How does a small helical protein hold on to a surface where greasy side chains lie right beside charged and polar ones? It has to cover the hydrocarbon without stranding groups that would rather be in water. That is the problem posed by our target, the C-terminal domain-containing protein of the bacterial flagellar motor switch FliG family.

Here is the target: MGKIRSTLDIVMDRTKNLSMTSEERENLKRKELSDTVRAWVQRYLDGKMNLDEMRARVESSKDDRPLELSLLKSELVSGILLGADNDKLIDALDRVCGIDRGKISAIIDDHQAKLDALMSRNLEHLRLQLEKEGIRGSSVVPNLARSESWQDSARKVQDSLTREITGIL

And here is the starting binder, 65 residues long: MTHEEVAKKLVRAAMFQIALSGNPESAKQVFKSTLSSYSDEDREAIKEEIVRLGAELGEDFSDYL

Computed backbone of the complex, before any changes:
């Protein structure tokens, strides 16, 4: 899509922009800010930007600061994954966005405990199912990663985590 | 934490990430981010435990370490 653009395509794009509604213009600006914020978070996670630099960029955005901060919170939360190392994301939420790291950590710990229990239950179920089918021995193992029940549980727990953290932003 | 306890935590995290992505290769980042903080000796011991535990769950993590 769009590998080679004709002169007509370029003219049509310019004409389209001139006729944009106020709502369309605001949506474009929001998308551009979202892309900018996403790039900040990626640089921070890659170690190419520190917290002080991130804070400075947010503070320099006078009229856009509330929107940029909202987008930054959303982007940081979207990166929080159970089982992953979330320290940098939590640090940024706390020290740049003002969200209490203790509350974030408590929510993560609660969901981690739920996930661990579900993992153990799913593994036990798979093991028992193999035994009922006469499949035994050390070379025959349940494949938890490929279990639809486990995959569904994991997705639901992750979605609940993201939703609950978002609710305290 | 013992090497076994570290490996159990990492394998659980890897299994979760694989479930979300549908891709066993997602385990690479889980292992790499934590193992990089250990000495070479500790790292190899933990890797051996990860491979052992993965096999019990039907995963060959040796390809991702």
């Amino acid at each position: 899509m769009g590998k080679i653009r004709s002169t007509l395509d370029i003219v049509m794009d310019r004409t389209k922009n001139l006729s944009m509604t106020s709502e369309e213009r605001e949506n474009l600006k929001r998308k551009e800010l979202s892309d900018t914020v996403r790039a900040w978070v990626q640089r921070y996670l890659d170690g190419k930007m520190n917290l002080d630099e991130m804070r400075a960029r947010v503070e320099s955005s006078k009229d856009d600061r509330p929107l940029e901060l909202s987008l930054l919170k959303s982007e940081l939360v979207s990166g929080i994954l159970l089982g992953a190392d979330n320290d940098k994301l939590i640090d940024a939420l706390d020290r740049v966005c003002g969200i209490d790291r203790g509350k974030i950590s408590a929510i993560i710990d609660d969901h981690q405990a739920k996930l661990d229990a579900l993992m153990s239950r799913n593994l036990e179920h798979l093991r028992l199912q193999l035994e009922k089918e006469g499949i035994r021995g050390s070379s025959v193992v349940p494949n938890l990663a490929r279990s639809e029940s486990w995959q569904d549980s994991a997705r639901k727990v992750q979605d609940s985590l993201t939703r609950e953290i978002t609710g305290i932003l | 934490m013992t090497h076994e306890e570290v490996a159990k935590k990492l394998v659980r995290a890897a299994m979760f990430q694989i479930a979300l992505s549908g891709n066993p290769e997602s385990a690479k980042q889980v292992f790499k981010s934590t193992l990089s903080s250990y000495s070479d000796e500790d790292r190899e011991a933990i890797k051996e435990e990860i491979v052992r535990l993965g096999a019990e769950l039907g995963e060959d993590f040796s390809d991702y370490l």

The site combines helical residues, including Leu115, Asp116, Met119 and Trp150, with loops at 81–84 and 141–143. Every residue I number above 65 is the target's, and the rest are the binder's. We compare each variant with the baseline, the best design so far. All these structures and binding verdicts come from prediction, not experiment.

## Position 15

With tyrosine in place of Met15, predicted affinity goes down. The methionine, on the binder's first helix, rests against the target's Met119, Leu144 and Ala145. With tyrosine, the complex cannot be placed reliably. Perhaps a rigid ring with a hydroxyl fits poorly where a flexible, nonpolar chain sat. We keep methionine.

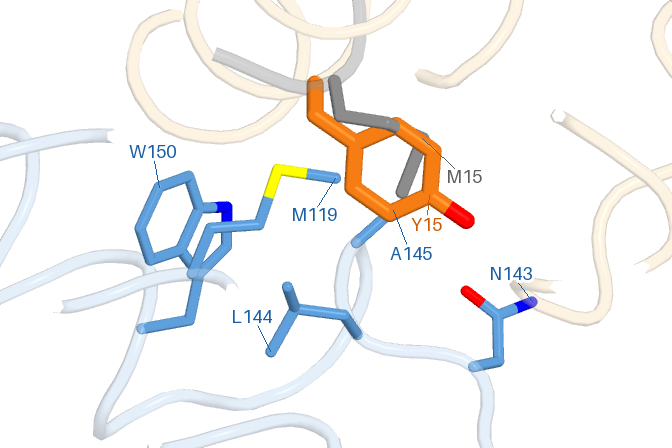
Tyrosine in place of Met15 near Met119, Leu144 and Ala145, with the old side chain gray, the new one orange and the target's residues blue. Each close-up shows one of several predicted models, with close polar atoms joined by dashes; the text counts only contacts that most of the models share.

## Positions 13 and 15

When we introduce valine in place of Ala13 and arginine in place of Met15, predicted binding is greatly weakened. Alanine lay against the target's Gly83, and again no dependable complex emerges. Valine may crowd that loop, or arginine may bring charge into methionine's greasy surroundings. We carry neither forward.

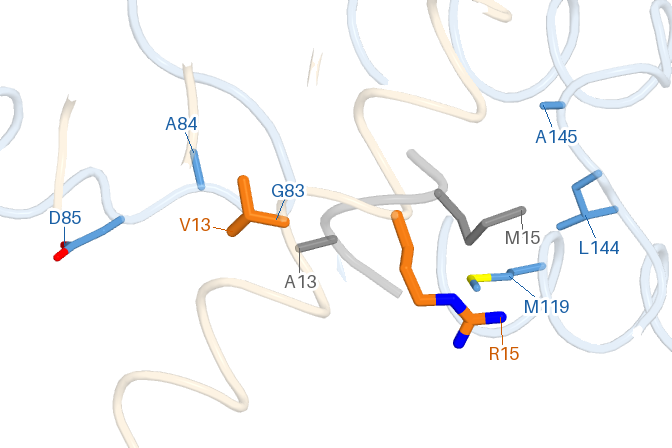
Valine in place of Ala13 and arginine in place of Met15, with Gly83, Ala84, Met119 and Leu144.

## Position 12

Against the baseline, the variant with lysine in place of Arg12 wins on predicted affinity. Arginine forms a salt bridge with the target's Asp116 and leans on Met119. Lysine does both, and also lies against the aspartate itself. Its slimmer tip may settle more easily here while preserving the charge pair. This becomes our baseline.

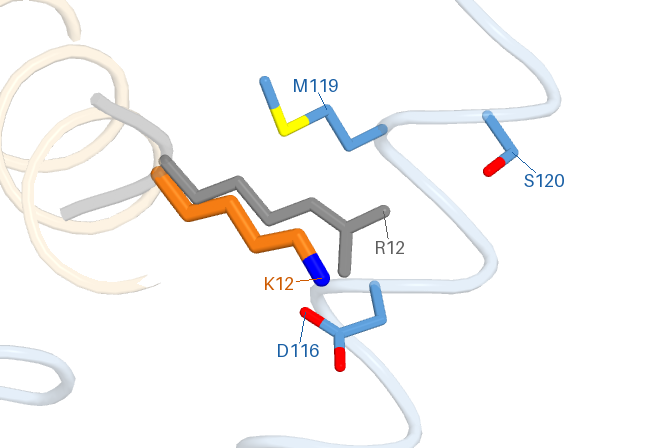
Lysine in place of Arg12, beside Asp116 and Met119.

## Position 59

Introduced into the baseline, tyrosine in place of Glu59 produces a large loss in predicted binding. The glutamate, in a binder loop, touches the target's Ala145. Tyrosine adds Leu144 and a hydrogen bond to the backbone of Ala145. But Met15 loses Ala145, and Lys12 no longer nestles against Asp116, so the local gain may come at the first helix's expense. The baseline stands.

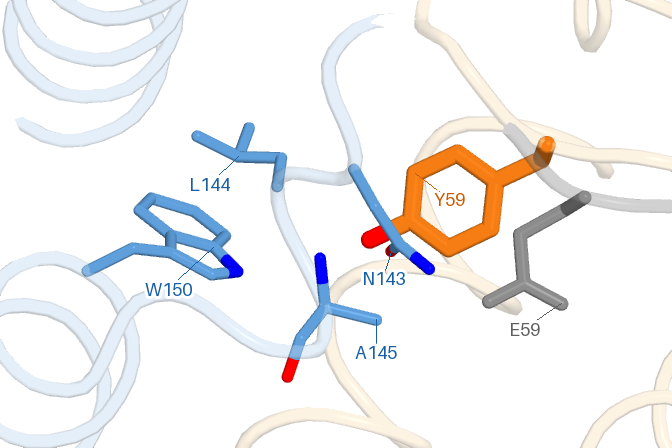
Tyrosine in place of Glu59, near Leu144, Ala145 and Trp150.

## Positions 56 and 59

Putting phenylalanine in place of Glu56 and leucine in place of Glu59 sharply weakens modelled binding. Glu56, on the third helix, only grazes the target's Val141 and Pro142, while Glu59 meets Ala145. We have traded two acids for hydrophobic groups, but without a trustworthy binding arrangement I cannot say what goes amiss. Both glutamates stay.

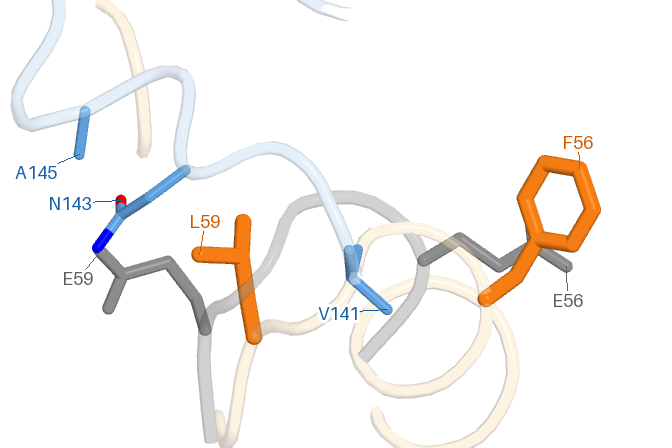
Phenylalanine in place of Glu56 and leucine in place of Glu59, laid onto the earlier design's pose near Val141, Asn143 and Ala145.

## Position 57

It would seem that valine in place of Leu57 leaves predicted affinity lower. From the third helix, leucine reaches the target's Met119 and Leu123, and its backbone hydrogen-bonds to that of Leu144. Valine retains only Leu123. A new salt bridge from Glu59 to the target's Arg146 apparently cannot make up the difference, so we keep leucine.

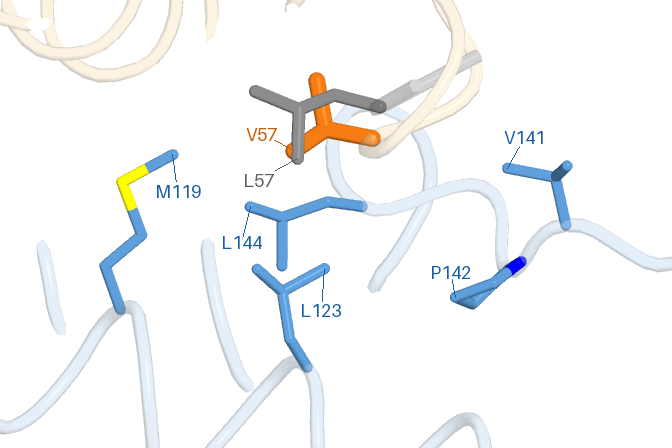
Valine in place of Leu57, with Met119, Leu123 and Leu144.

## Positions 12 and 20

With arginine in place of Lys12 and asparagine in place of Leu20, predicted affinity falls steeply. Leucine lay across the target's Ala154, Arg155 and Gln158, and now the binder finds no convincing position. Notice that restoring arginine makes this the starting design plus asparagine. That points suspicion at the small polar amide, which probably cannot replace leucine's nonpolar cover. We discard the pair.

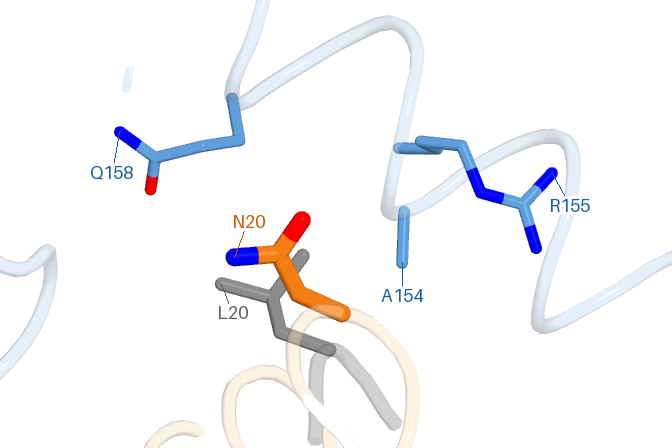
Asparagine in place of Leu20, facing Ala154, Arg155 and Gln158.

## Positions 12 and 16

When we introduce isoleucine in place of Lys12 and methionine in place of Phe16, predicted binding is weakened. Isoleucine touches the target's Gly83 and Met119 but cannot pair with Asp116. Methionine keeps phenylalanine's partners, Leu82, Leu115, Ala154 and Gln158, and adds Leu81. The missing salt bridge is a plausible cause, although other contacts shift too and neither change is tested alone. The baseline stays.

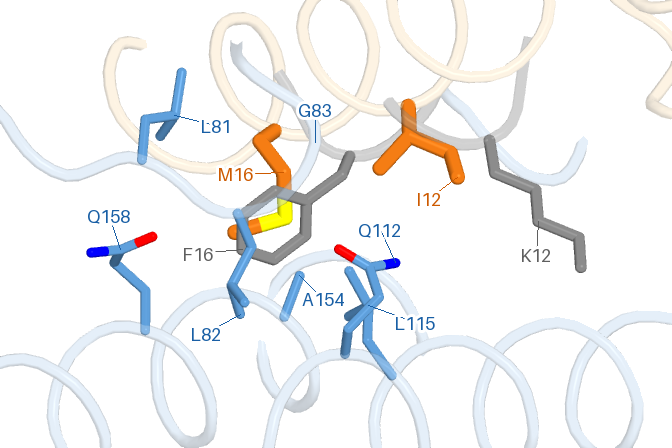
Methionine in place of Phe16 and isoleucine in place of Lys12, with Leu81, Leu82, Gly83 and Leu115.

## Positions 16 and 56

Against the baseline, the variant with tyrosine in place of Phe16 and tryptophan in place of Glu56 loses heavily on predicted affinity. Tyrosine keeps the target's Leu115 but leaves Leu82, Ala154 and Gln158 for Met119, Trp150 and a hydrogen bond to Asp116. Tryptophan finds Leu123 and Leu126, while Lys12 sits less snugly against Asp116. The two rings may be pushing the interface into a poorer arrangement, and we take neither.

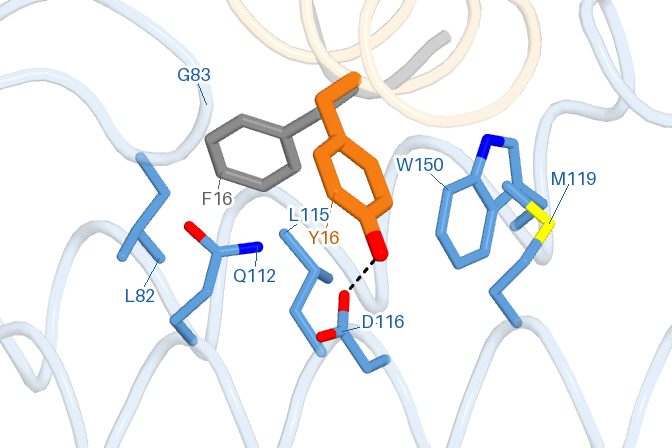
Tyrosine in place of Phe16, among Leu82, Leu115, Asp116, Met119 and Trp150.

## Positions 16 and 59

Introduced into the baseline, valine in place of Phe16 with tyrosine in place of Glu59 produces a gain in predicted binding. Valine holds the target's Leu115 and Gln158, gives up Leu82 and Ala154, and picks up Leu81. Tyrosine lies on Leu144 and Ala145, and this time hydrogen-bonds to Trp150. Elsewhere, Ala13 gains Ala84, Met15 exchanges Ala145 for Trp150, and Leu57 settles against Leu144, although Lys12 loses its packing.

Remember that the same tyrosine alone was a large loss on this baseline. Valine makes the difference between those two variants, perhaps because removing a ring lets the binder reseat itself. We have not seen valine alone, and we carry both changes forward.

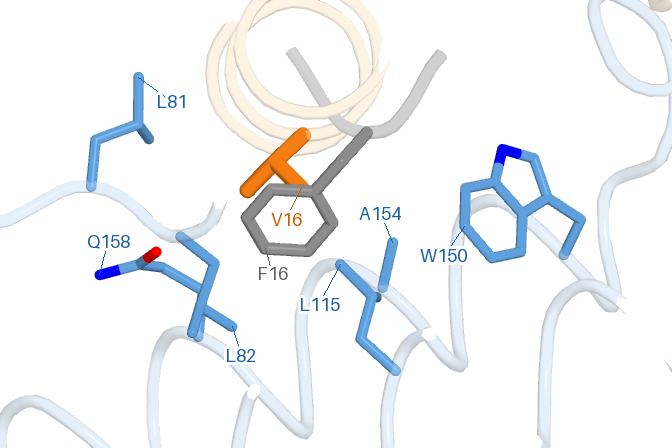
Valine in place of Phe16, with Leu81, Leu82, Leu115 and Gln158.

## Position 26

Putting aspartate in place of Ser26 leaves modelled binding about as it is. Neither residue makes lasting contact with the target from this spot on the second helix, so the added charge presumably just faces water. We stay with serine.

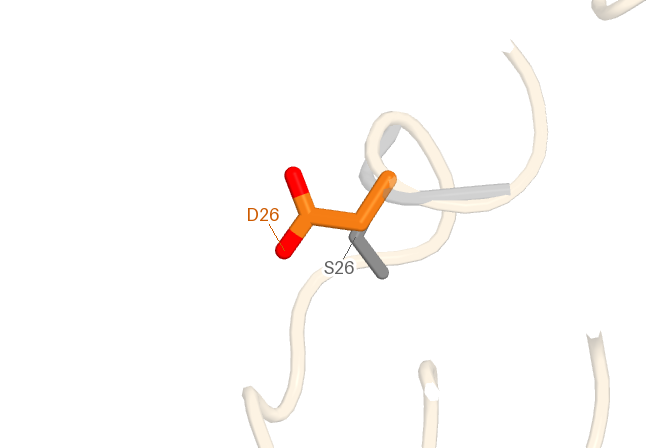
Aspartate in place of Ser26, with no target residue near enough to be drawn.

## Positions 57 and 63

It would seem that valine in place of Leu57, together with lysine in place of Asp63, leaves predicted affinity higher. Like the leucine in this baseline, valine touches the target's Leu123 and Leu144 and makes the backbone hydrogen bond to Leu144, the bond it lost earlier. Position 63, in a loop, has no persistent contact before or after. The contacts do not explain the gain, which could reflect either change or both. The pair joins the baseline.

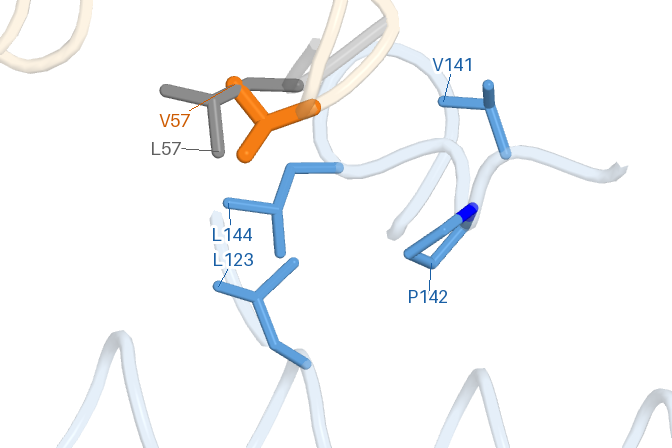
Valine in place of Leu57, beside Leu123 and Leu144.

## Positions 19 and 55

With phenylalanine in place of Ala19 and glycine in place of Ala55, predicted affinity drops a long way. Ala19 sits against the target's Gln151, and Ala55 just brushes Val141. The variant yields no reliable complex. The ring may be too big for alanine's space, or glycine may loosen the third helix. Both alanines remain.

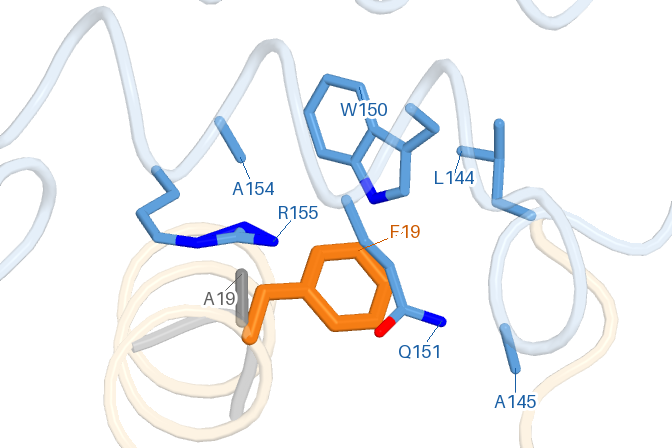
Phenylalanine in place of Ala19, laid onto the earlier design's pose near Trp150, Gln151 and Ala154.

## Positions 13 and 55

When we introduce glycine in place of Ala13 and asparagine in place of Ala55, predicted binding is much weakened. Alanine's methyl group fits against the target's Leu81, Gly83 and Ala84, whereas glycine only skims that loop. Asparagine, like the alanine before it, hardly reaches Val141. Losing the methyl may matter, but both new residues are also poorer helix formers. The baseline holds.

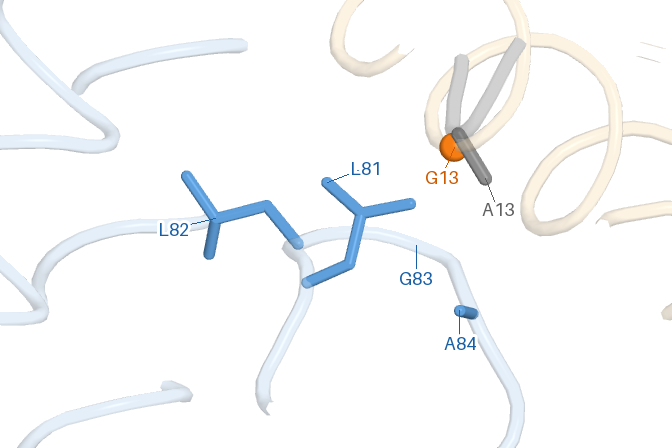
Glycine in place of Ala13, beside the loop from Leu81 to Ala84.

## Positions 9 and 57

Against the baseline, the variant with isoleucine in place of Lys9 and tryptophan in place of Val57 loses badly on predicted affinity. Position 9 gives up a glancing touch on the target's Gly83. Tryptophan keeps valine's contacts and adds Met119 and a backbone hydrogen bond to Ala145. So the interface looks richer, and the contacts alone cannot account for the loss. We keep neither change.

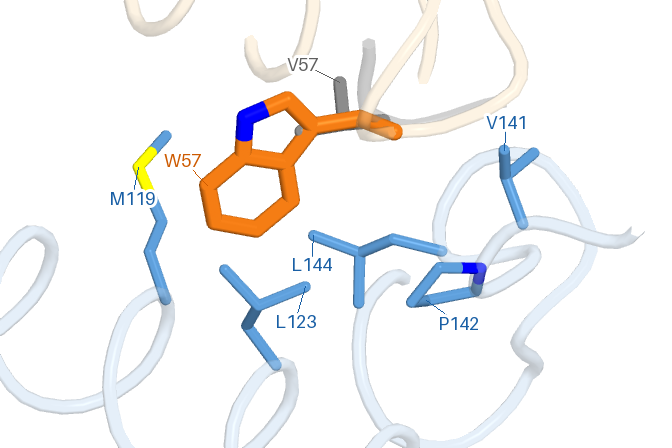
Tryptophan in place of Val57, with Met119, Leu123 and Leu144.

## Positions 10 and 13

Introduced into the baseline, methionine in place of Leu10 with lysine in place of Ala13 produces a large loss in predicted binding. Methionine drops leucine's faint contact with the target's Gly83. Lysine keeps Gly83 but loses Leu81 and Ala84. Meanwhile Val16 shifts from Leu81 and Gln158 to Leu82, Gly83 and Trp150, and Met15 leaves Trp150. The long lysine may be displacing the helix, though we cannot separate the two changes. We set both aside.

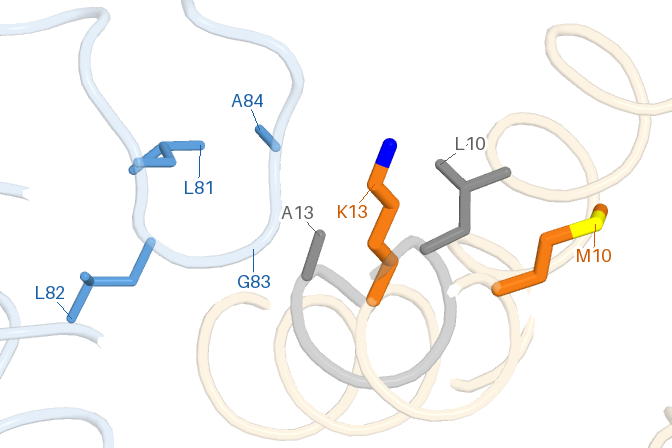
Lysine in place of Ala13 and methionine in place of Leu10, by the loop from Leu81 to Ala84.

## What this target asks for

Our best design carries Lys12, Val16, Val57, Tyr59 and Lys63. It is predicted to bind far better than the start, with a confidently modelled interface.

Its sequence is: MTHEEVAKKLVKAAMVQIALSGNPESAKQVFKSTLSSYSDEDREAIKEEIVRLGAEVGYDFSKYL

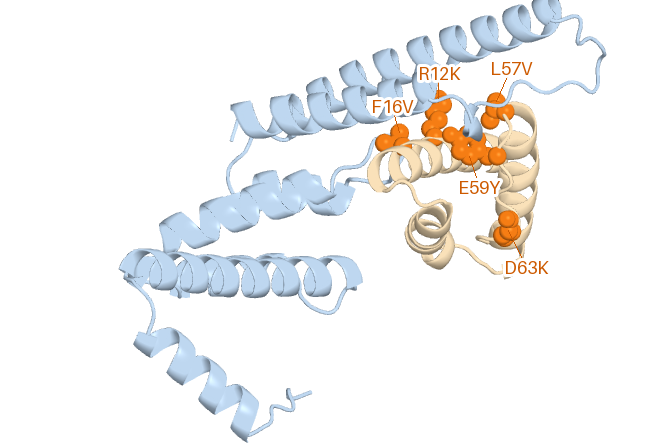
The whole final complex, with the target pale blue, the binder pale orange and the side chains that differ from the start as orange spheres.

Along the binder's first helix, the predictions favor lysine at 12 to pair with the target's Asp116, alanine at 13 against the Leu81–Ala84 loop, and flexible methionine at 15 on Met119 and Trp150. They favor compact valine at 16 by Leu115, and retain alanine at 19 against Gln151 and leucine at 20 across Arg155 and Gln158.

At the second contact patch, they favor a modest aliphatic residue at 57, resting on the target's Leu123 and Leu144 with its backbone bonded to Leu144, and tyrosine at 59 reaching Trp150. Context matters here: Tyr59 helps only alongside Val16, and Val57 only in the later background with Lys63.

The predictions discourage tyrosine at 15. With less certainty, since these changes come in pairs, they also discourage losing the charge at 12, anything but alanine at 13, a polar residue at 20, and large rings at 19, 56 or 57. On this surface, added contacts often accompany weaker predicted binding, so judge each change by how the whole binder sits.